Fitting a nanobody to a Xanthomonadaceae lipoprotein

This site on a Xanthomonadaceae lipoprotein posed the problem of covering a nonpolar patch while accommodating the charges around it. The target's strands presented W88, M90, V43, V116 and V118, with V60 on a nearby helix. Around them lay basic residues such as K19, K41 and R93, and the acidic E70 and D119. Burying nonpolar surface is generally favorable, but burying a charge without a partner is costly.

The target sequence was: MGILILAFAVSACAHSTVKPLIDTRPAVNVQELEGRFRFPKCVVSVPLTQDQAIASAGSVGAPRINERQEWRELTEKIAPGDELRHVWCMPRRGRGGVDLVGLFRGKHLLAEVHTVFVD

The starting nanobody sequence was: EVQLVESGGGLVQPGGSLRLSCAASGSIARAYILAWYRQAPGKGRELVAGINPLDGEIYADSVKGRFTISRDNAKNTLYLQMNSLRPEDTAVYYCAFYGPGGGNRRLKGYWGQGTLVTVSS

The predicted pose of the binder on its target:
Amino acid sequence: MGILILAFAVSACAHSTVKPLIDTRPAVNVQELEGRFRFPKCVVSVPLTQDQAIASAGSVGAPRINERQEWRELTEKIAPGDELRHVWCMPRRGRGGVDLVGLFRGKHLLAEVHTVFVD
Amino acid sequence: EVQLVESGGGLVQPGGSLRLSCAASGSIARAYILAWYRQAPGKGRELVAGINPLDGEIYADSVKGRFTISRDNAKNTLYLQMNSLRPEDTAVYYCAFYGPGGGNRRLKGYWGQGTLVTVSS
């Protein structure tokens, strides 16, 4: 009785616990990002699903980024073949930095939502 | 207020190694960005390495492959392992902590006092 009940409470929990991997050979133009944001180093994640991007933003201090107006505006621009990636750039000098979820089409960043502002 | 204290600097011969530590008075598990910067005499302060909560690591080109940033949340400490040291690495090294406290999705940055690394024969 009940063994089949598997009660695997199959944790259909939508909580993504997988941290996105950093893409060491990204197809997007990282040098363009470094120039656009005026930082000497940027890294990007591998391509992410929307759920992964939301979880990734949460892990850096922007929980529920999908509830922001700018997130909805970004997702309205998504077309087949587009990619979401987490972007992180460090300043040459002490203060500041960039942390965002970017929408990429081919090699280029089309839109972004900043997760947190680094002072 | 977060206070940061660097240690592990000193005099070392070229080719040698040092491990810098940065002890924090607040939990580094709450930090969103941790980094090492350095300032050589007469120069501006420059990025050496950074690490974020996604374990994304950034290195200046001049140190990539020789330096490794890491953290230990249980010991509340940020590290910089420096191998194959060169005279050009001579500088005061600073740790930086960016975390809550800036308001409305803003991070607040904190800096240590620095620790001197001298690479010389």

Residues are numbered sequentially along each chain, without an antibody numbering scheme. All structures and changes in binding described here came from prediction, not experiment. Each variant was built on, and compared with, the best design so far, called the incumbent. Edits always refer to the binder.

The first variant, P53→R in CDR2, was expected to enhance affinity. Proline had packed against target V60, with its backbone hydrogen-bonded to target K19. Arginine kept that bond and traded the packing for a hydrogen bond to the backbone of target S59. Proline has no hydrogen-bond donor, so gaining one, or relaxing the loop, may have suited this spot. R53 was carried forward.

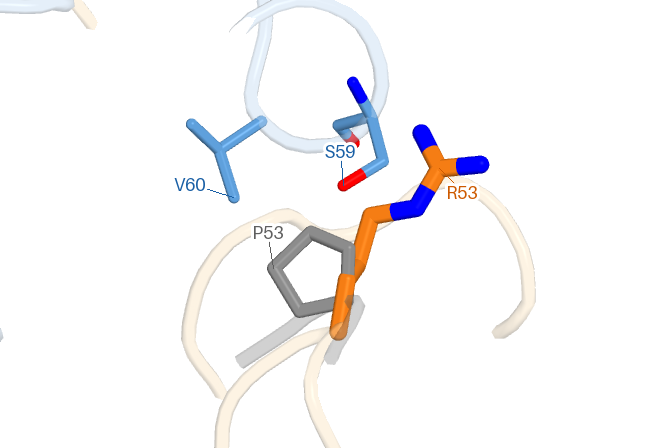
P53→R beside target S59 and V60, with the old side chain in gray, the new one in orange and target residues in blue. Throughout, dashed lines are the polar contacts of just the one model drawn; a bond that most other predictions lack is treated as absent in the text.

With I58→W, also in CDR2, computed binding went down. Both side chains lay against target K41, V43, W88 and M90, so the larger ring found no new partner. Meanwhile binder I33 lost touch with target W88, and binder L54 with target H86. The extra bulk may have pushed neighboring residues off the surface. I58 stayed.

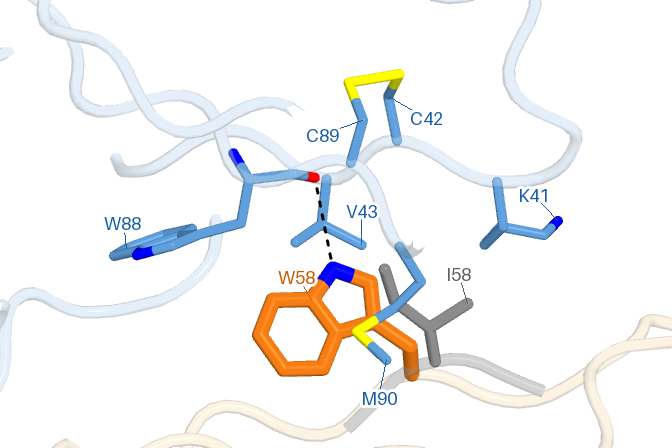
I58→W with target K41, C42, V43, W88, C89 and M90.

The CDR3 edit L107→I was expected to hurt. Like leucine, isoleucine packed on target V116 and V118 and paired backbone to backbone with F117, and it added a backbone bond to D119. Elsewhere, binder R53 lost its bond to target K19, though a potentially repulsive approach of binder R71 to that lysine also disappeared. These mixed changes did not clearly explain the result, and leucine was kept.

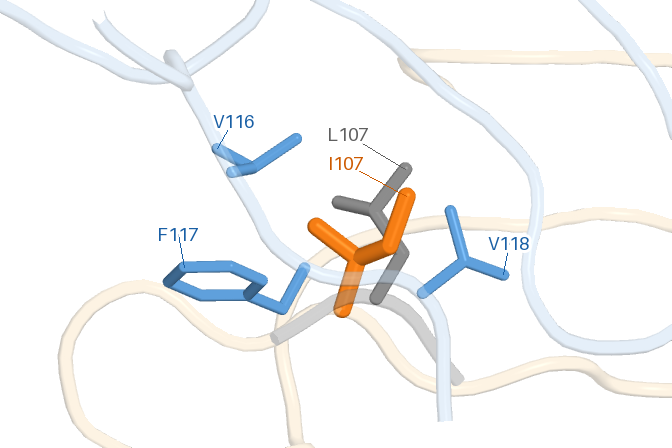
L107→I along target V116, F117 and V118.

Predicted binding was much weaker with G50→L in CDR2. Glycine had only grazed target W88, and with leucine the complex could not be modelled reliably, leaving no contacts to interpret. One possibility is that the absence of a side chain left room for the tryptophan. The edit was dropped.

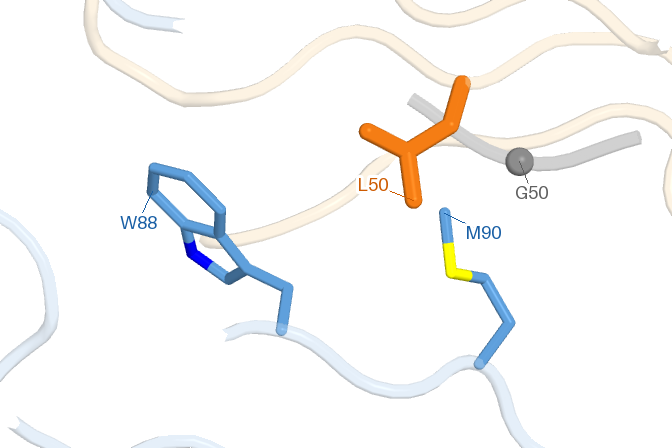
G50→L near target W88 and M90.

N52→Y, in the same loop, was expected to reduce affinity. Tyrosine packed on target W88 as asparagine had. Binder Y98 gained contact with target P91, but binder Y32, R53 and L54 lost contacts with target G61, K19 and H86, respectively. Binder K64 also came near the like-charged target K41. The ring seemed to fit only at its neighbors' expense, and N52 remained.

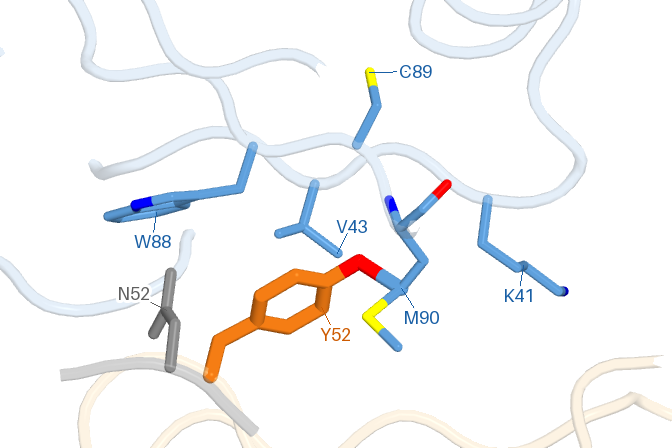
N52→Y with target K41, V43, W88, C89 and M90.

Computed binding also went down with N52→L. Leucine still touched target W88, but binder I33 no longer did. As with tyrosine, the contacts with target G61 and K19 were lost and the two lysines drew together. Since leucine is close to asparagine in size, bulk alone was an unlikely explanation, and the amide may have helped to shape CDR2. The incumbent stood.

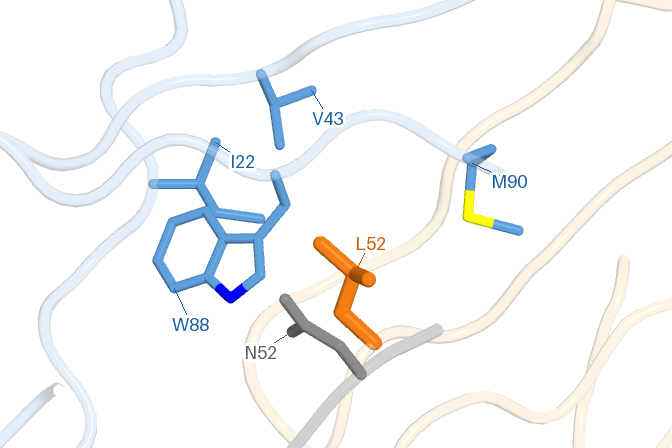
N52→L with target I22, V43, W88 and M90.

In CDR1, Y32→I was expected to help. Tyrosine had spread across target V60 and G61, whereas isoleucine rested on V60 alone. No new contact accounted for the gain, although a compact aliphatic side chain may simply have nested better against valine. I32 joined R53 in the incumbent.

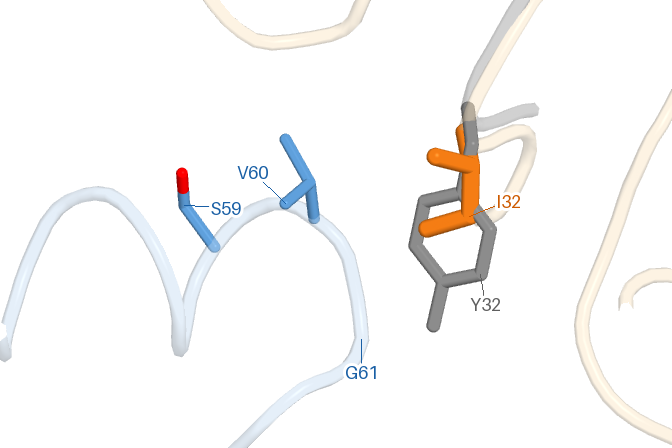
Y32→I beside target S59, V60 and G61.

For I58→L in CDR2, predicted binding was weaker. Leucine retained target K41, W88 and M90, gave up C89, and reached C42 and V43. Nothing there was an obvious defect. Together with the tryptophan result, this suggested that isoleucine's shape mattered as well as its hydrophobicity, and I58 was retained.

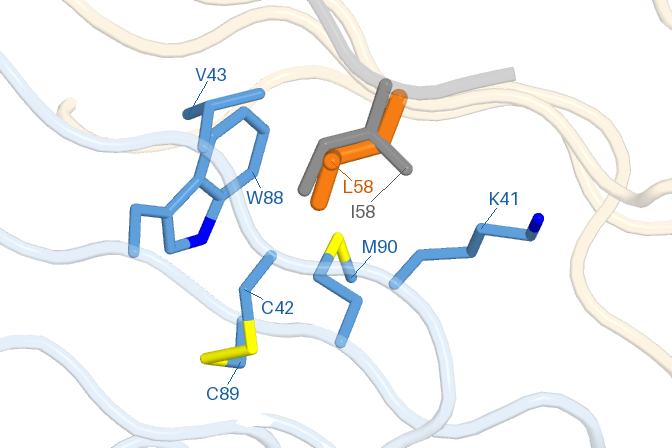
I58→L against target K41, C42, V43, W88, C89 and M90.

The next variant paired G56→V in CDR2 with G109→P in CDR3, and computed binding went up. G56 had merely brushed target I22 and W88, while valine packed on both and on K19. G109 had lacked a steady partner, while proline lay against target D119. In the framework, binder E46 gained a salt bridge to target R93 and binder Y37 a hydrogen bond to the backbone of target P91, although contacts with target G94, H86 and C89 were lost. Replacing glycines can both fill space and stiffen loops, but neither edit was tested alone, so neither could take the credit. Both were carried forward.

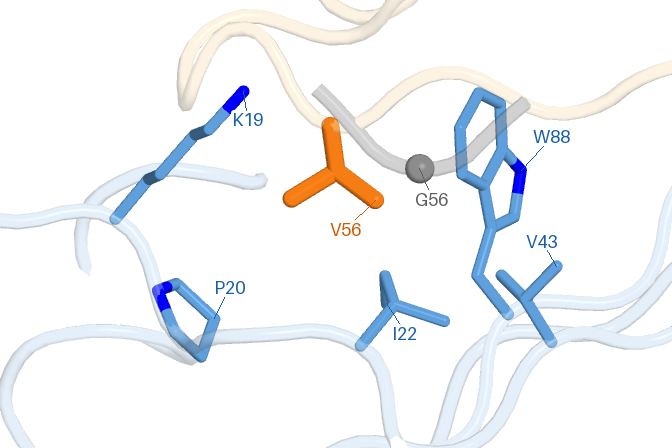
G56→V with target K19, P20, I22, V43 and W88.

Combining I32→K in CDR1 with P109→V in CDR3 was expected to reduce affinity sharply. Lysine touched target G61 as well as V60, and valine packed on target V118 where proline had met D119. Binder I33 exchanged target W88 and V118 for V98, binder L54 moved onto target W88, and binder E46 stopped packing on target R93. A charge beside nonpolar V60 or the loss of proline's rigidity could have unsettled the interface, but their effects could not be separated. Neither edit was kept.

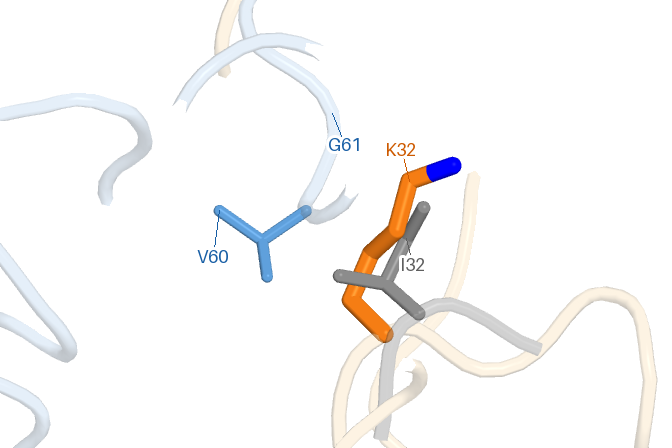
I32→K beside target V60 and G61.

With N52→Q in CDR2, predicted binding fell steeply. Glutamine preserved the amide and the contact with target W88, adding only a methylene group. Yet binder I32 came off target V60, and binder I33 off W88, while new contacts formed around target R93 and G94. An amide was apparently not enough, and asparagine's exact length and shape may have been what suited this position. N52 stayed.

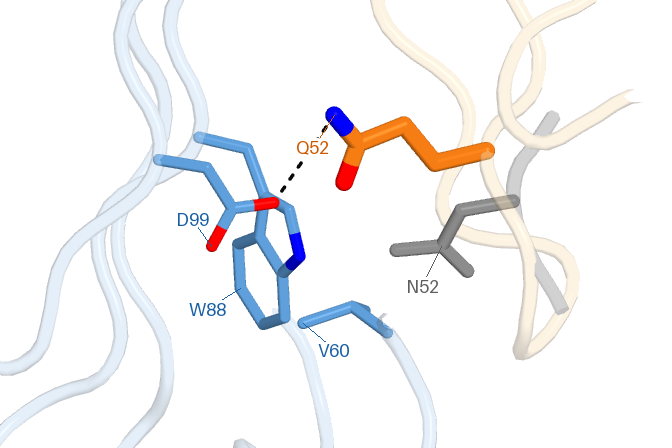
N52→Q with target V60, W88 and D99.

R53→S in CDR2 left computed binding about the same. In this incumbent, arginine made only marginal contact with target S59, whereas serine hydrogen-bonded to its backbone. Binder E46 lost its packing on target R93. The position therefore seemed to need neither length nor charge, consistent with the earlier gain having come from replacing proline. R53 remained.

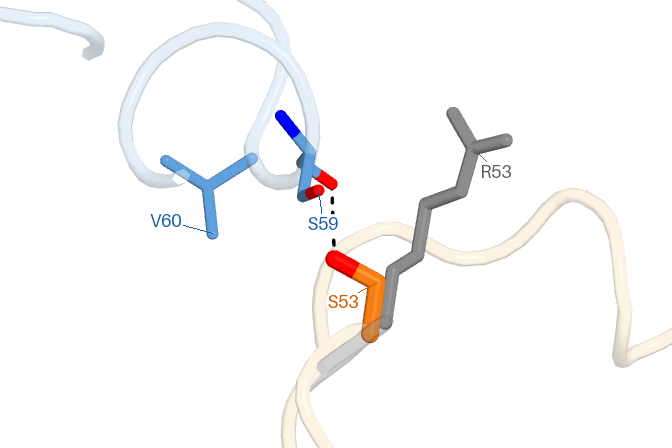
R53→S beside target S59 and V60.

The CDR3 edit R106→H was expected to make little difference. Arginine had formed a salt bridge with target D119 but also sat near the like-charged target R95. Histidine avoided that repulsion, hydrogen-bonded to D119 and packed on F117, while binder P109 lost contact with D119. The gains and losses plausibly cancelled, and the incumbent was unchanged.

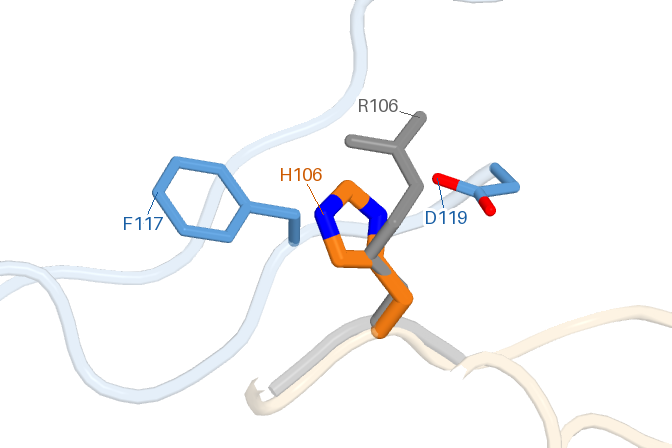
R106→H with target F117 and D119.

Computed binding hardly moved with D55→G in CDR2. Aspartate had bonded to target K19 through its backbone, and glycine did the same. The only other change was that binder R106 no longer lay close to target R95. The carboxylate seemed to contribute little, despite the nearby lysine, but with no gain D55 was kept.

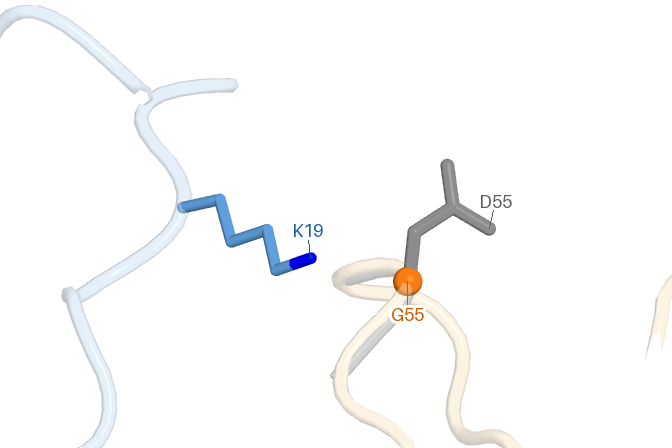
D55→G beside target K19.

R106→Y in CDR3 was expected to hurt badly. Tyrosine packed on target F117 and D119, as histidine had, but made neither a salt bridge nor a hydrogen bond to the aspartate. The bridge from binder E46 to target R93 also broke, and binder Y37 and W111 settled against target G94. Comparing the three side chains suggested that D119 needed a polar partner, for which packing was no substitute. Arginine stayed.

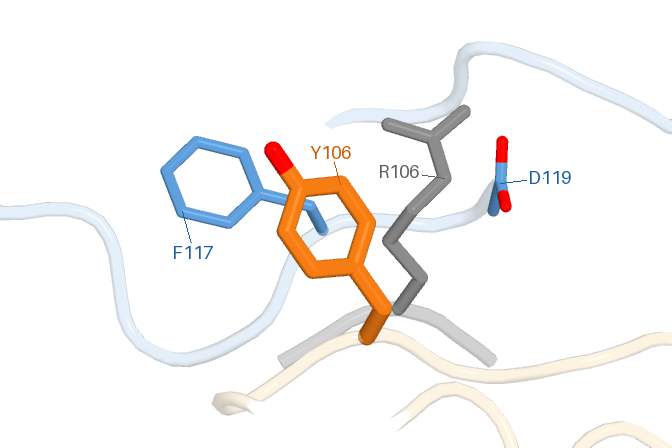
R106→Y with target F117 and D119.

Predicted binding was weaker with R105→Y in CDR3. Tyrosine kept the packing on target R68 and the backbone bond to F117, and removed a like-charge approach to R68. However, it gave up the salt bridge to target E70, and binder L47 lost contact with target K41. The bridge was probably worth more than the repulsion cost. R105 was retained.

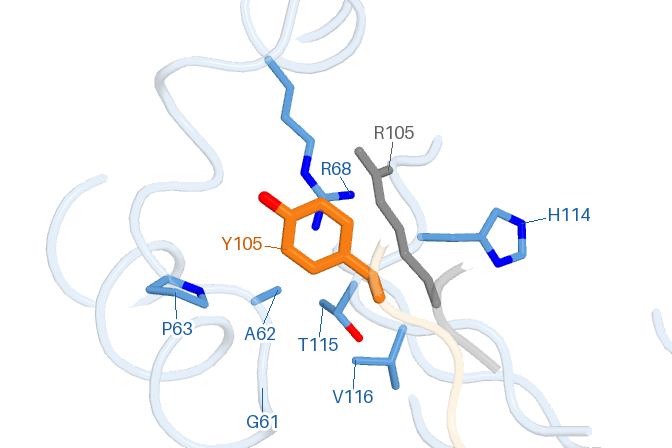
R105→Y with target G61, A62, P63, R68, H114, T115 and V116.

Making N52→V and V56→I together in CDR2 sent computed binding far down. V52 still touched target W88, but I56 held only target I22, losing K19 and W88. Binder I33 left target W88 and V118, although binder R53 gained contacts with target S59 and V60. The result fitted the earlier sensitivity of position 52, but the larger side chain at 56 could also have been responsible. Both edits were discarded.

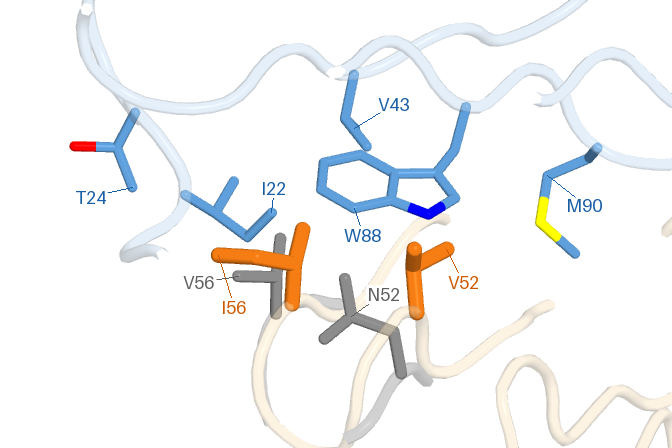
V56→I and N52→V with target I22, T24, V43, W88 and M90, the old binder laid onto the new pose.

The best design overall carried Y32→I, P53→R, G56→V and G109→P. It was predicted to bind far more strongly than the starting nanobody, with a confidently modelled interface.

Its sequence was: EVQLVESGGGLVQPGGSLRLSCAASGSIARAIILAWYRQAPGKGRELVAGINRLDVEIYADSVKGRFTISRDNAKNTLYLQMNSLRPEDTAVYYCAFYGPGGGNRRLKPYWGQGTLVTVSS

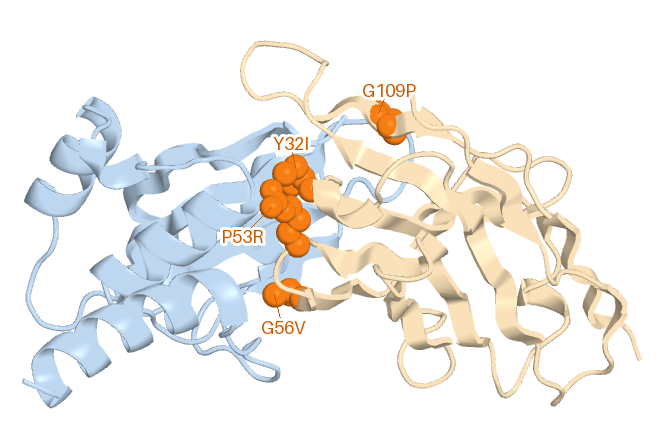
The final complex, with the target in pale blue, the binder in pale orange and side chains that differ from the start as orange spheres.

The predictions favored a closely fitted cover for the target's nonpolar patch. Binder I33, N52, V56 and I58 surrounded target W88, binder I32 and L54 met target V60, and binder Y98 lay on target M90 and V118. Isoleucine was preferred at binder positions 32 and 58, asparagine at 52, glycine over leucine at 50, and leucine over isoleucine at 107. Valine at 56 and proline at 109 were favored as a pair, while 53 accepted arginine or serine and 55 could do without its side chain.

Around that core, the predictions favored polar partners for the target's charges: arginine at binder 105 for target E70, and arginine or histidine at binder 106 for target D119. Binder E46 and D61 formed salt bridges with target R93 and K41, and the backbones of binder L47, R105 and L107 paired with the target's, though none of these contacts was tested in isolation. The changes to avoid were added bulk at binder 50 or 58, replacement of N52, tyrosine in place of either CDR3 salt bridge, and edits that drew binder I33 away from target W88.